Student: The target is a STAS-like domain-containing protein from Gammaproteobacteria: MMQTIYVKDFSQYPGPRYIKDGKASGEEFRDTILIPAIRKDPSLILNLDGTEGYGSSFLEETFGGAIRKGIEAEVILNIVNNLVSEDDPDIIYEIKNYVEKEIGIQMSKGQ

The starting nanobody, numbered sequentially like the target, is: QVQLVESGGGLVQAGGSLRLSCAASGSIGSIFEMGWYRQAPGKQRELVATIFFSGSTKYADSVKGRFTISRDNAKNTVYLQMNSLKPEDTAVYYCRHRAVRGLRGLDYWGQGTQVTVSS

The predicted pose of the binder on its target:
Amino acid sequence: MMQTIYVKDFSQYPGPRYIKDGKASGEEFRDTILIPAIRKDPSLILNLDGTEGYGSSFLEETFGGAIRKGIEAEVILNIVNNLVSEDDPDIIYEIKNYVEKEIGIQMSKGQ
Amino acid sequence: QVQLVESGGGLVQAGGSLRLSCAASGSIGSIFEMGWYRQAPGKQRELVATIFFSGSTKYADSVKGRFTISRDNAKNTVYLQMNSLKPEDTAVYYCRHRAVRGLRGLDYWGQGTQVTVSS
Repeated sequence: MMQTIYVKDFSQYPGPRYIKDGKASGEEFRDTILIPAIRKDPSLILNLDGTEGYGSSFLEETFGGAIRKGIEAEVILNIVNNLVSEDDPDIIYEIKNYVEKEIGIQMSKGQ
Repeated sequence: QVQLVESGGGLVQAGGSLRLSCAASGSIGSIFEMGWYRQAPGKQRELVATIFFSGSTKYADSVKGRFTISRDNAKNTVYLQMNSLKPEDTAVYYCRHRAVRGLRGLDYWGQGTQVTVSS
């Protein structure tokens, strides 16, 4: 069953990288929302609309960080290919670049 | 069994153009990168052009402005448009697909297609 997760329901101001850096971090979203949701439905749709923008550190830790935490690269790649961001389509390109870099690192390590 | 099938190679006069294509047969996982490499006799295989799942591209300096990589994701197919061909472009051109399936990185190569540019 397909599920849609709205980042705006987590925070209007997703910005910092780590929990220690402040509220609504990429680490917090990844660990408390995204990874549990992937475990229930790895084909979920992630909708980025309705926030007051995104911190680059948030985006990198959420998506690149999910791969570093052991989520299958194929799952993250598919989620990123189906991202919804009508407010700012350019952040999809930014997220794809973060994921691309992390997958490249993993493949060079022989994973 | 996955196979990459190149087509579009051949003999062409200097200044001419060729379009290479490479299609995957079989299930190749989720594609991360598609690209073209070439190897001239007595030389090491070298990158010509690659396109990543993000749409980012990379070209060898020797082909910039003359070659264009593109793709059709629905067909798992990568193309190389080669314009203003020179005799030094003569080589066997190999298609490469890099993919992920689950946690595994997968690396596929085609058998190669000959490109010969006569003066």

Tutor: Every structure and binding outcome here comes from computation, not measurement.

Student: The first step changes binder Phe32 to Leu in CDR1 and Leu103 to Asn in CDR3. The starting design has no reliable placement to show their contacts. Would you keep this variant or drop it?

Tutor: Keep it as the running best; predicted binding improves greatly. Leu32 rests against the target's helical Leu77 and Ile103, while Asn103 touches target Glu72 and hydrogen-bonds to Ala73's backbone. Both the hydrophobic fit and the polar anchor may help, but their effects are inseparable here.

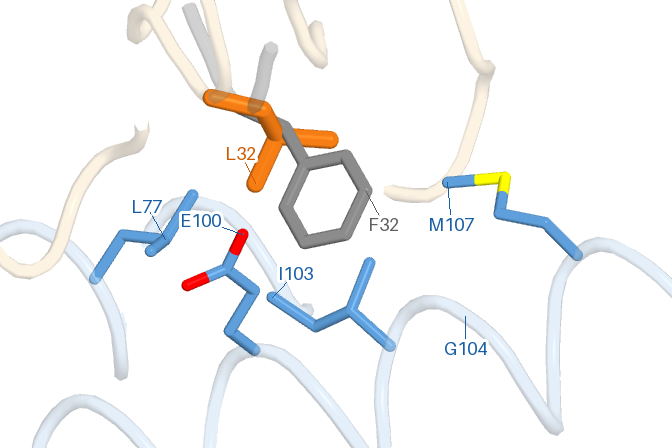
Phe32 to Leu near target Leu77 and Ile103, with the old side chain gray, the new orange and target residues blue. Dashes in these pictures mark polar contacts in a single prediction; the text counts only contacts that most of the models share.

Student: In CDR2, Ser56 grazes target Tyr93, while binder Asn103 holds target Ala73. Is the binder improved by Ser56 to Met with Asn103 to Met?

Tutor: It appears not; predicted binding worsens sharply, and no dependable pose remains. Methionine cannot reproduce asparagine's hydrogen bond, though either edit could be responsible.

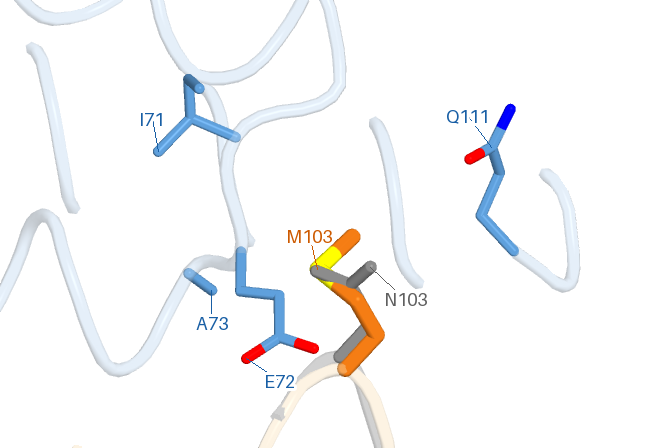
Asn103 to Met near target Glu72 and Ala73.

Student: CDR2's Phe52 lies against target Glu100, and CDR3's Gly102 hydrogen-bonds through its backbone to target Glu74. What happens with Phe52 to Lys and Gly102 to Tyr?

Tutor: Predicted binding decreases. Lys52 still meets Glu100, but Tyr102 only brushes Glu74, which loses its bonds to binder positions 102 and 30. That close backbone approach may leave little room for a ring, though Lys52 could contribute.

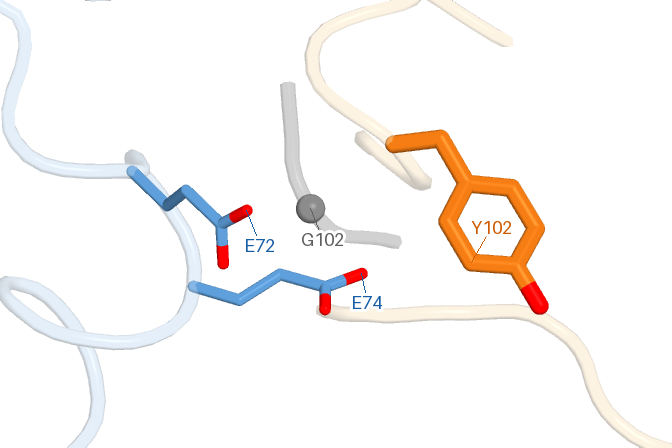
Gly102 to Tyr near target Glu72 and Glu74.

Student: CDR1's Gly29 skims target Glu74, the residue Gly102 bonds to. Choose one label for Gly29 to Pro with Gly102 to Thr: beneficial, detrimental or neutral.

Tutor: Strongly detrimental in the prediction, with no convincing placement left. Both replacements restrict backbone shapes that glycine allows, so either might distort its loop.

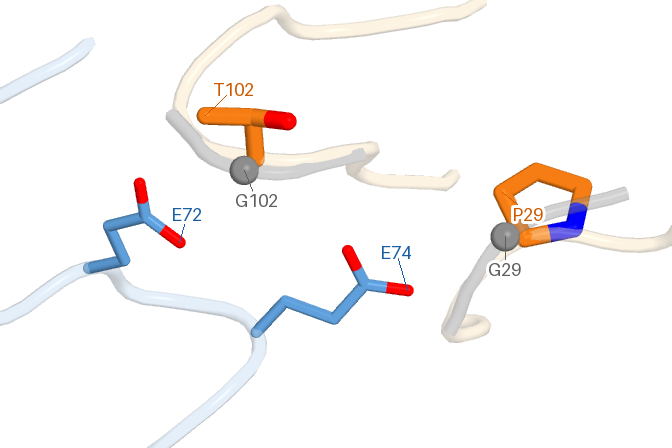
Gly102 to Thr and Gly29 to Pro, with target Glu72 and Glu74.

Student: CDR1's Ser30 touches and hydrogen-bonds to target Glu74. Does Ser30 to Ala weaken the interaction?

Tutor: No, the modelled interaction tightens, making this the running best. Ala30 gives up the bond but touches both Glu74 and target Leu77, and binder Phe53 gains contact with target Glu100. This spot seems to suit a nonpolar group better than a hydroxyl.

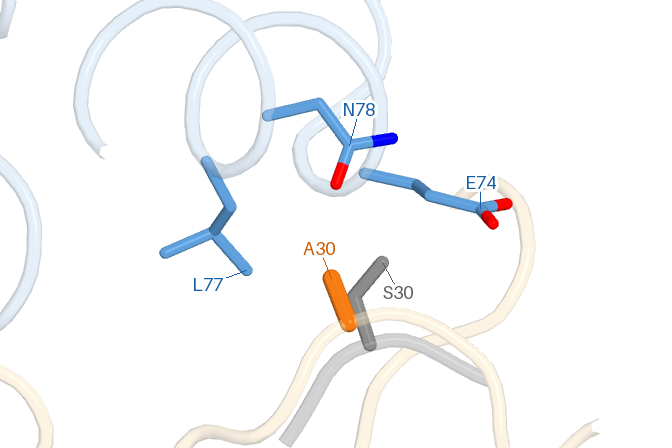
Ser30 to Ala near target Glu74 and Leu77.

Student: Binder Phe52 leans on target Glu100. Is Phe52 to Tyr enhancing, neutral or detrimental?

Tutor: Neutral for predicted affinity, so Phe52 stays. Tyr52 hardly reaches Glu100, and binder Ser54 loses its bonds to that residue. The contacts don't explain why this costs so little.

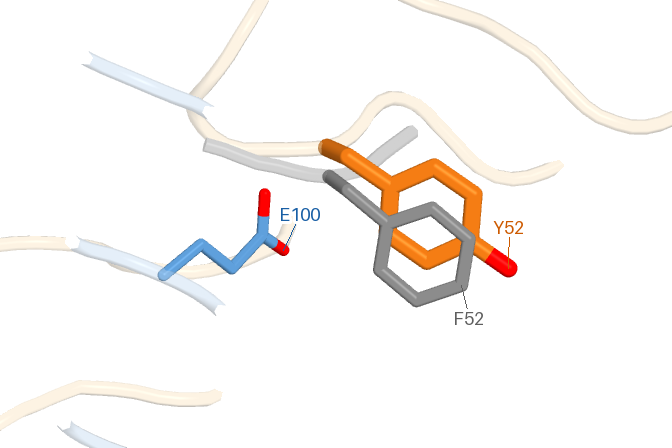
Phe52 to Tyr near target Glu100.

Student: CDR2's Ser54 sits against target Tyr93, Lys96 and Asn97, hydrogen-bonding to Asn97 and Glu100. Would you keep Ser54 to Leu?

Tutor: Drop it; predicted binding suffers badly. Leu54 keeps the packing but none of the bonds, and binder Leu32 and Phe53 lose contacts too. The larger side chain may unsettle its neighbours in this arrangement.

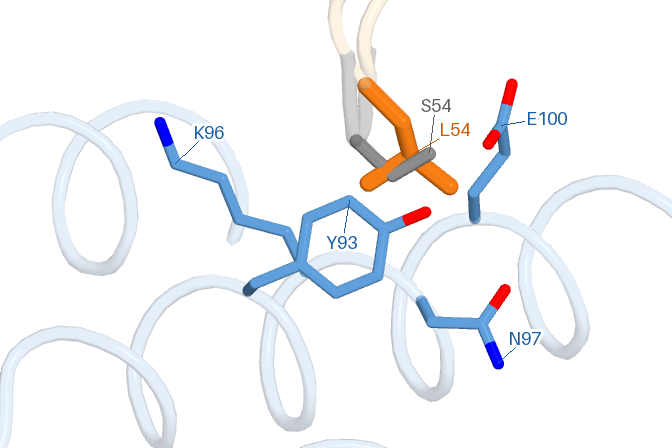
Ser54 to Leu near target Tyr93, Lys96, Asn97 and Glu100.

Student: Binder Ala30 touches target Glu74 and Leu77, and CDR3's Gly105 just reaches target Met107. Do Ala30 to Val and Gly105 to Leu improve the binder?

Tutor: The prediction suggests so, and both join the running best. Val30 keeps the same partners, while Leu105 settles against Met107. Target Glu100 now bonds to binder Phe53's backbone instead of Ser54. Added hydrophobic surface at either position could explain the gain.

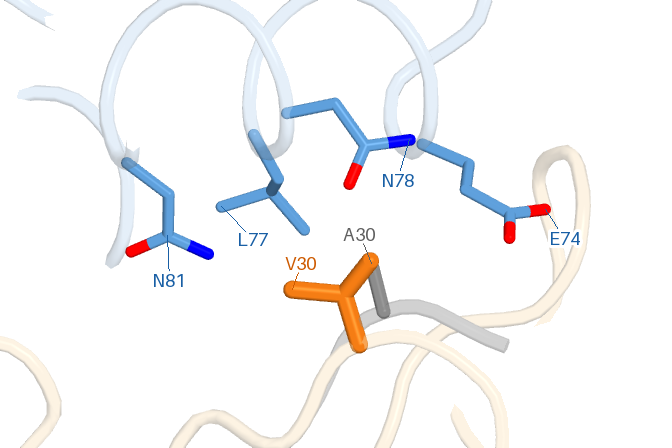
Ala30 to Val near target Glu74 and Leu77.

Student: CDR3's Val100 nestles among target Ala73, Glu74, Leu77, Ile103 and Met107. What happens with Val100 to Leu?

Tutor: Computed binding falls steeply. Leu100 retains only Leu77 and Ile103. Both side chains are hydrophobic, so this hollow probably needs valine's compact shape.

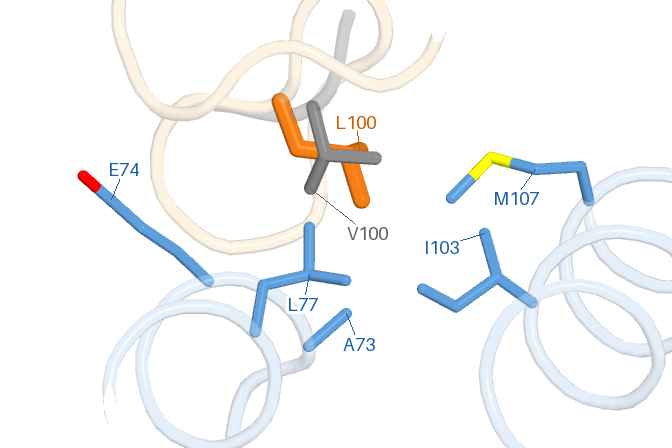
Val100 to Leu among target Ala73, Leu77, Ile103 and Met107.

Student: Binder Ser54 now touches target Tyr93 and bonds to Asn97. Which label fits Ser54 to Arg?

Tutor: Detrimental, as modelled. Arg54 hydrogen-bonds to Tyr93 and forms a salt bridge with target Glu100, but binder Leu32 and Ser56 lose contacts. The new bonds may not repay the cost of accommodating a long, charged side chain.

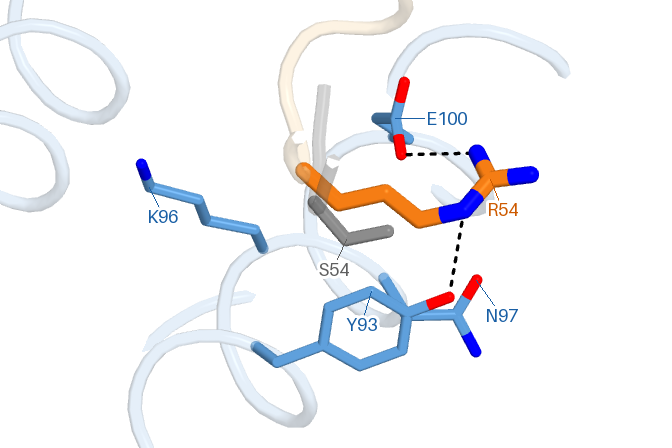
Ser54 to Arg near target Tyr93 and Glu100.

Student: Binder Gly29 grazes target Glu74, and Gly102 bonds to it. Does Gly29 to Leu with Gly102 to Phe weaken the interaction?

Tutor: Yes, the predicted interaction weakens greatly. Leu29 finds no lasting partner, Phe102 loses the backbone bonds, and binder Asn103 lets go of target Glu72 and Ala73. Bulk at 102 may displace CDR3, although that edit isn't isolated.

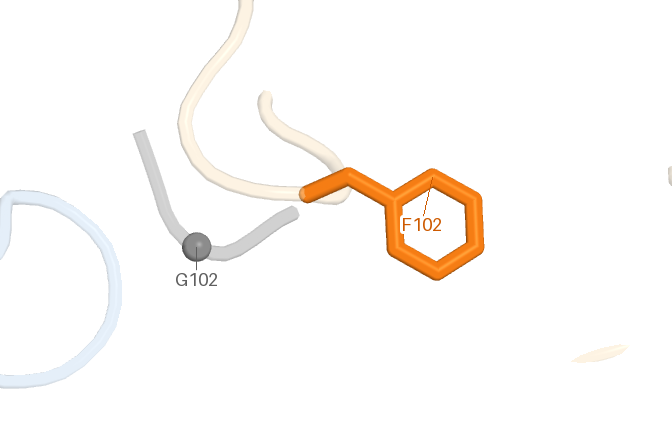
Gly102 to Phe, with the old binder overlaid on the new pose and no target residue near enough to draw.

Student: Binder Val30 meets target Glu74 and Leu77, while Leu32 meets target Leu77, Glu100 and Ile103. How would you classify Val30 to Ile with Leu32 to Ile?

Tutor: Neutral in the prediction, so the running best stands. Ile30 adds target Asn78, while Ile32 keeps only Leu77. The gain and the losses may cancel.

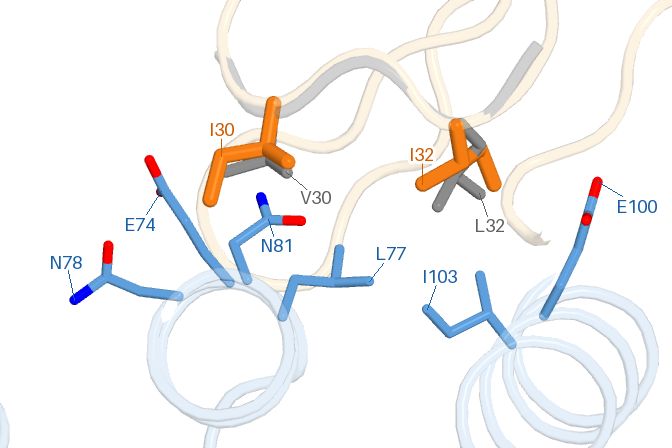
Val30 to Ile and Leu32 to Ile near target Leu77, Asn78 and Ile103.

Student: Val30 has those same partners, and binder Asn103 holds target Glu72 and Ala73. Keep or drop Val30 to Ile with Asn103 to Tyr?

Tutor: Drop it; expected binding suffers. Ile30 again reaches Asn78, and Tyr103 bonds to target Gly70's backbone instead of Ala73's. Since Ile30 seems tolerated in the previous step, tyrosine is the likelier cause.

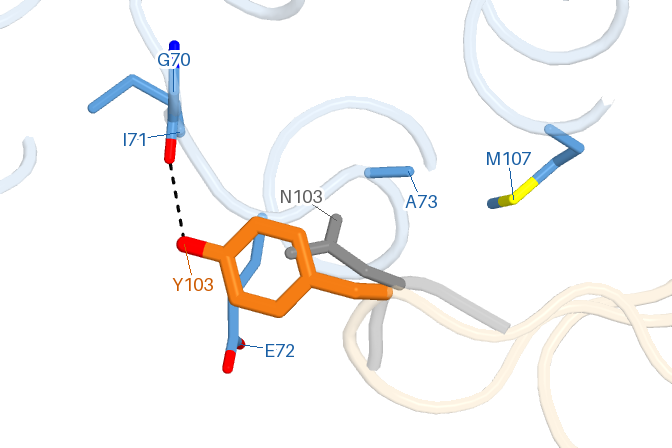
Asn103 to Tyr near target Gly70, Glu72 and Ala73.

Student: CDR2's Phe53 lies across target Leu77, Val80, Asn81, Lys96 and Glu100, and Asn103 bonds to target Ala73. Is Phe53 to Leu with Asn103 to Gly an improvement?

Tutor: It appears not; modelled binding is much worse. Leu53 misses Val80 and Asn81. Gly103 bonds to target Glu74 instead of Ala73, and binder Gly102 loses its bond to Glu74's backbone. Thinner packing and a looser CDR3 may both matter.

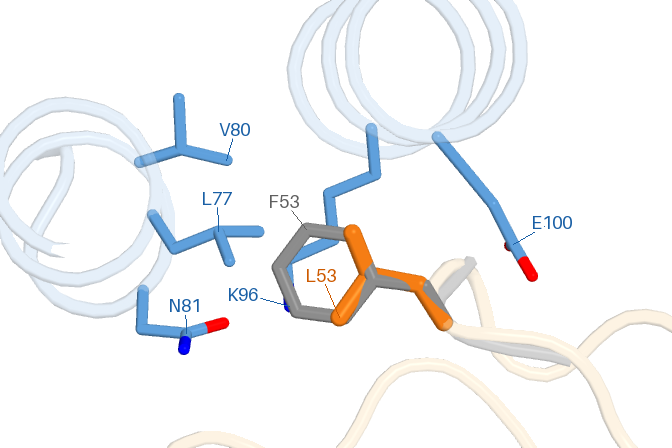
Phe53 to Leu near target Leu77, Val80 and Asn81.

Student: With Val30 against target Glu74 and Leu77, and Asn103 bonded to target Ala73, what follows from Val30 to Gln and Asn103 to Phe?

Tutor: Predicted binding drops sharply. Gln30 gains a hydrogen bond to target Asn81, but Phe103 keeps only its contact with target Glu72. Losing the Ala73 bond is a plausible cause, as is polarity at position 30.

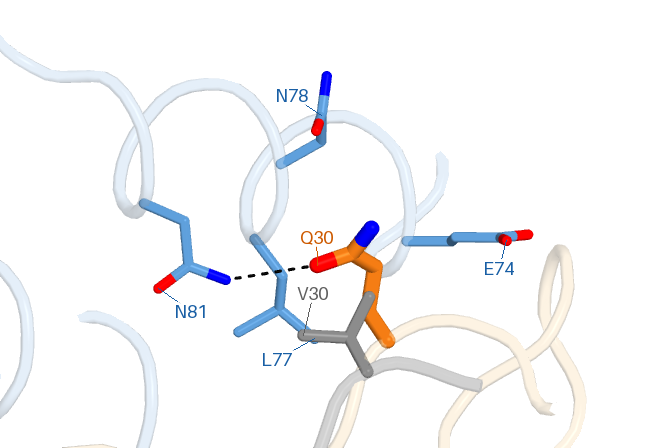
Val30 to Gln near target Leu77, Asn78 and Asn81.

Student: In the current running best, Ser54 contacts just target Tyr93 and Asn97. What label does Ser54 to Leu get here?

Tutor: Neutral for computed binding, so serine stays. Leu54 rests on target Tyr93, Lys96 and Asn97, while binder Leu32 loses contacts. The edit may cost less than before because Phe53 keeps its packing and serine has no bonds to Glu100 left to lose.

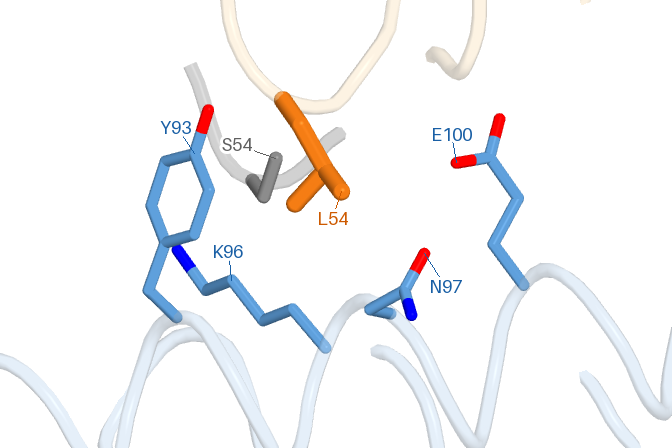
Ser54 to Leu near target Tyr93, Lys96 and Asn97.

Student: CDR1's Glu33 touches the similarly charged target Glu100, and binder Val100 fills the hollow by target Leu77 and Ile103. Does Glu33 to Asn with Val100 to His weaken binding?

Tutor: Yes, severely in the prediction, leaving no trustworthy pose. Removing the charge repulsion might help, but the larger, polar histidine probably fits poorly. Neither edit appears alone.

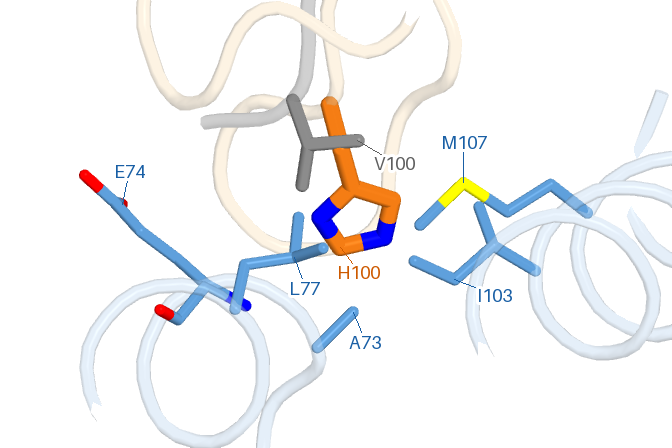
Val100 to His, overlaid on the earlier design's pose, with target Ala73, Leu77, Ile103 and Met107.

Student: Which design is best overall?

Tutor: The one carrying Ser30 to Val (by way of Ala), Phe32 to Leu, Leu103 to Asn and Gly105 to Leu. It has a confidently modelled interface and far better predicted binding than the start: QVQLVESGGGLVQAGGSLRLSCAASGSIGVILEMGWYRQAPGKQRELVATIFFSGSTKYADSVKGRFTISRDNAKNTVYLQMNSLKPEDTAVYYCRHRAVRGNRLLDYWGQGTQVTVSS

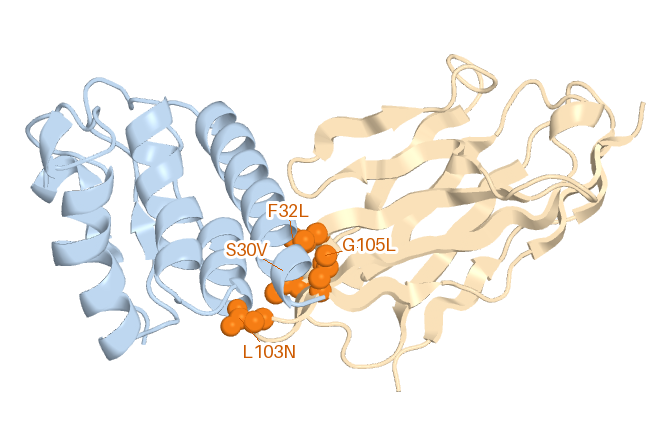
The final complex, with the target pale blue, the binder pale orange and side chains that differ from the start as orange spheres.

Student: What does this target want from a binder?

Tutor: The predictions favor well-fitted hydrophobic side chains on the helical surface around target Leu77, Val80, Ile103 and Met107. On the binder, that means compact Val100, aromatic Phe53, leucines at 32 and 105, and a modest nonpolar residue at 30. Beside that patch they favor Gly102 and Asn103, which hydrogen-bond to the backbone of target Glu74 and Ala73, though the evidence for both comes from paired edits. Serine is the safest choice at 54, where leucine's effect depends on the surrounding design. They disfavor enlarging Val100 or Gly102, replacing Asn103, and adding arginine at 54, even with its salt bridge.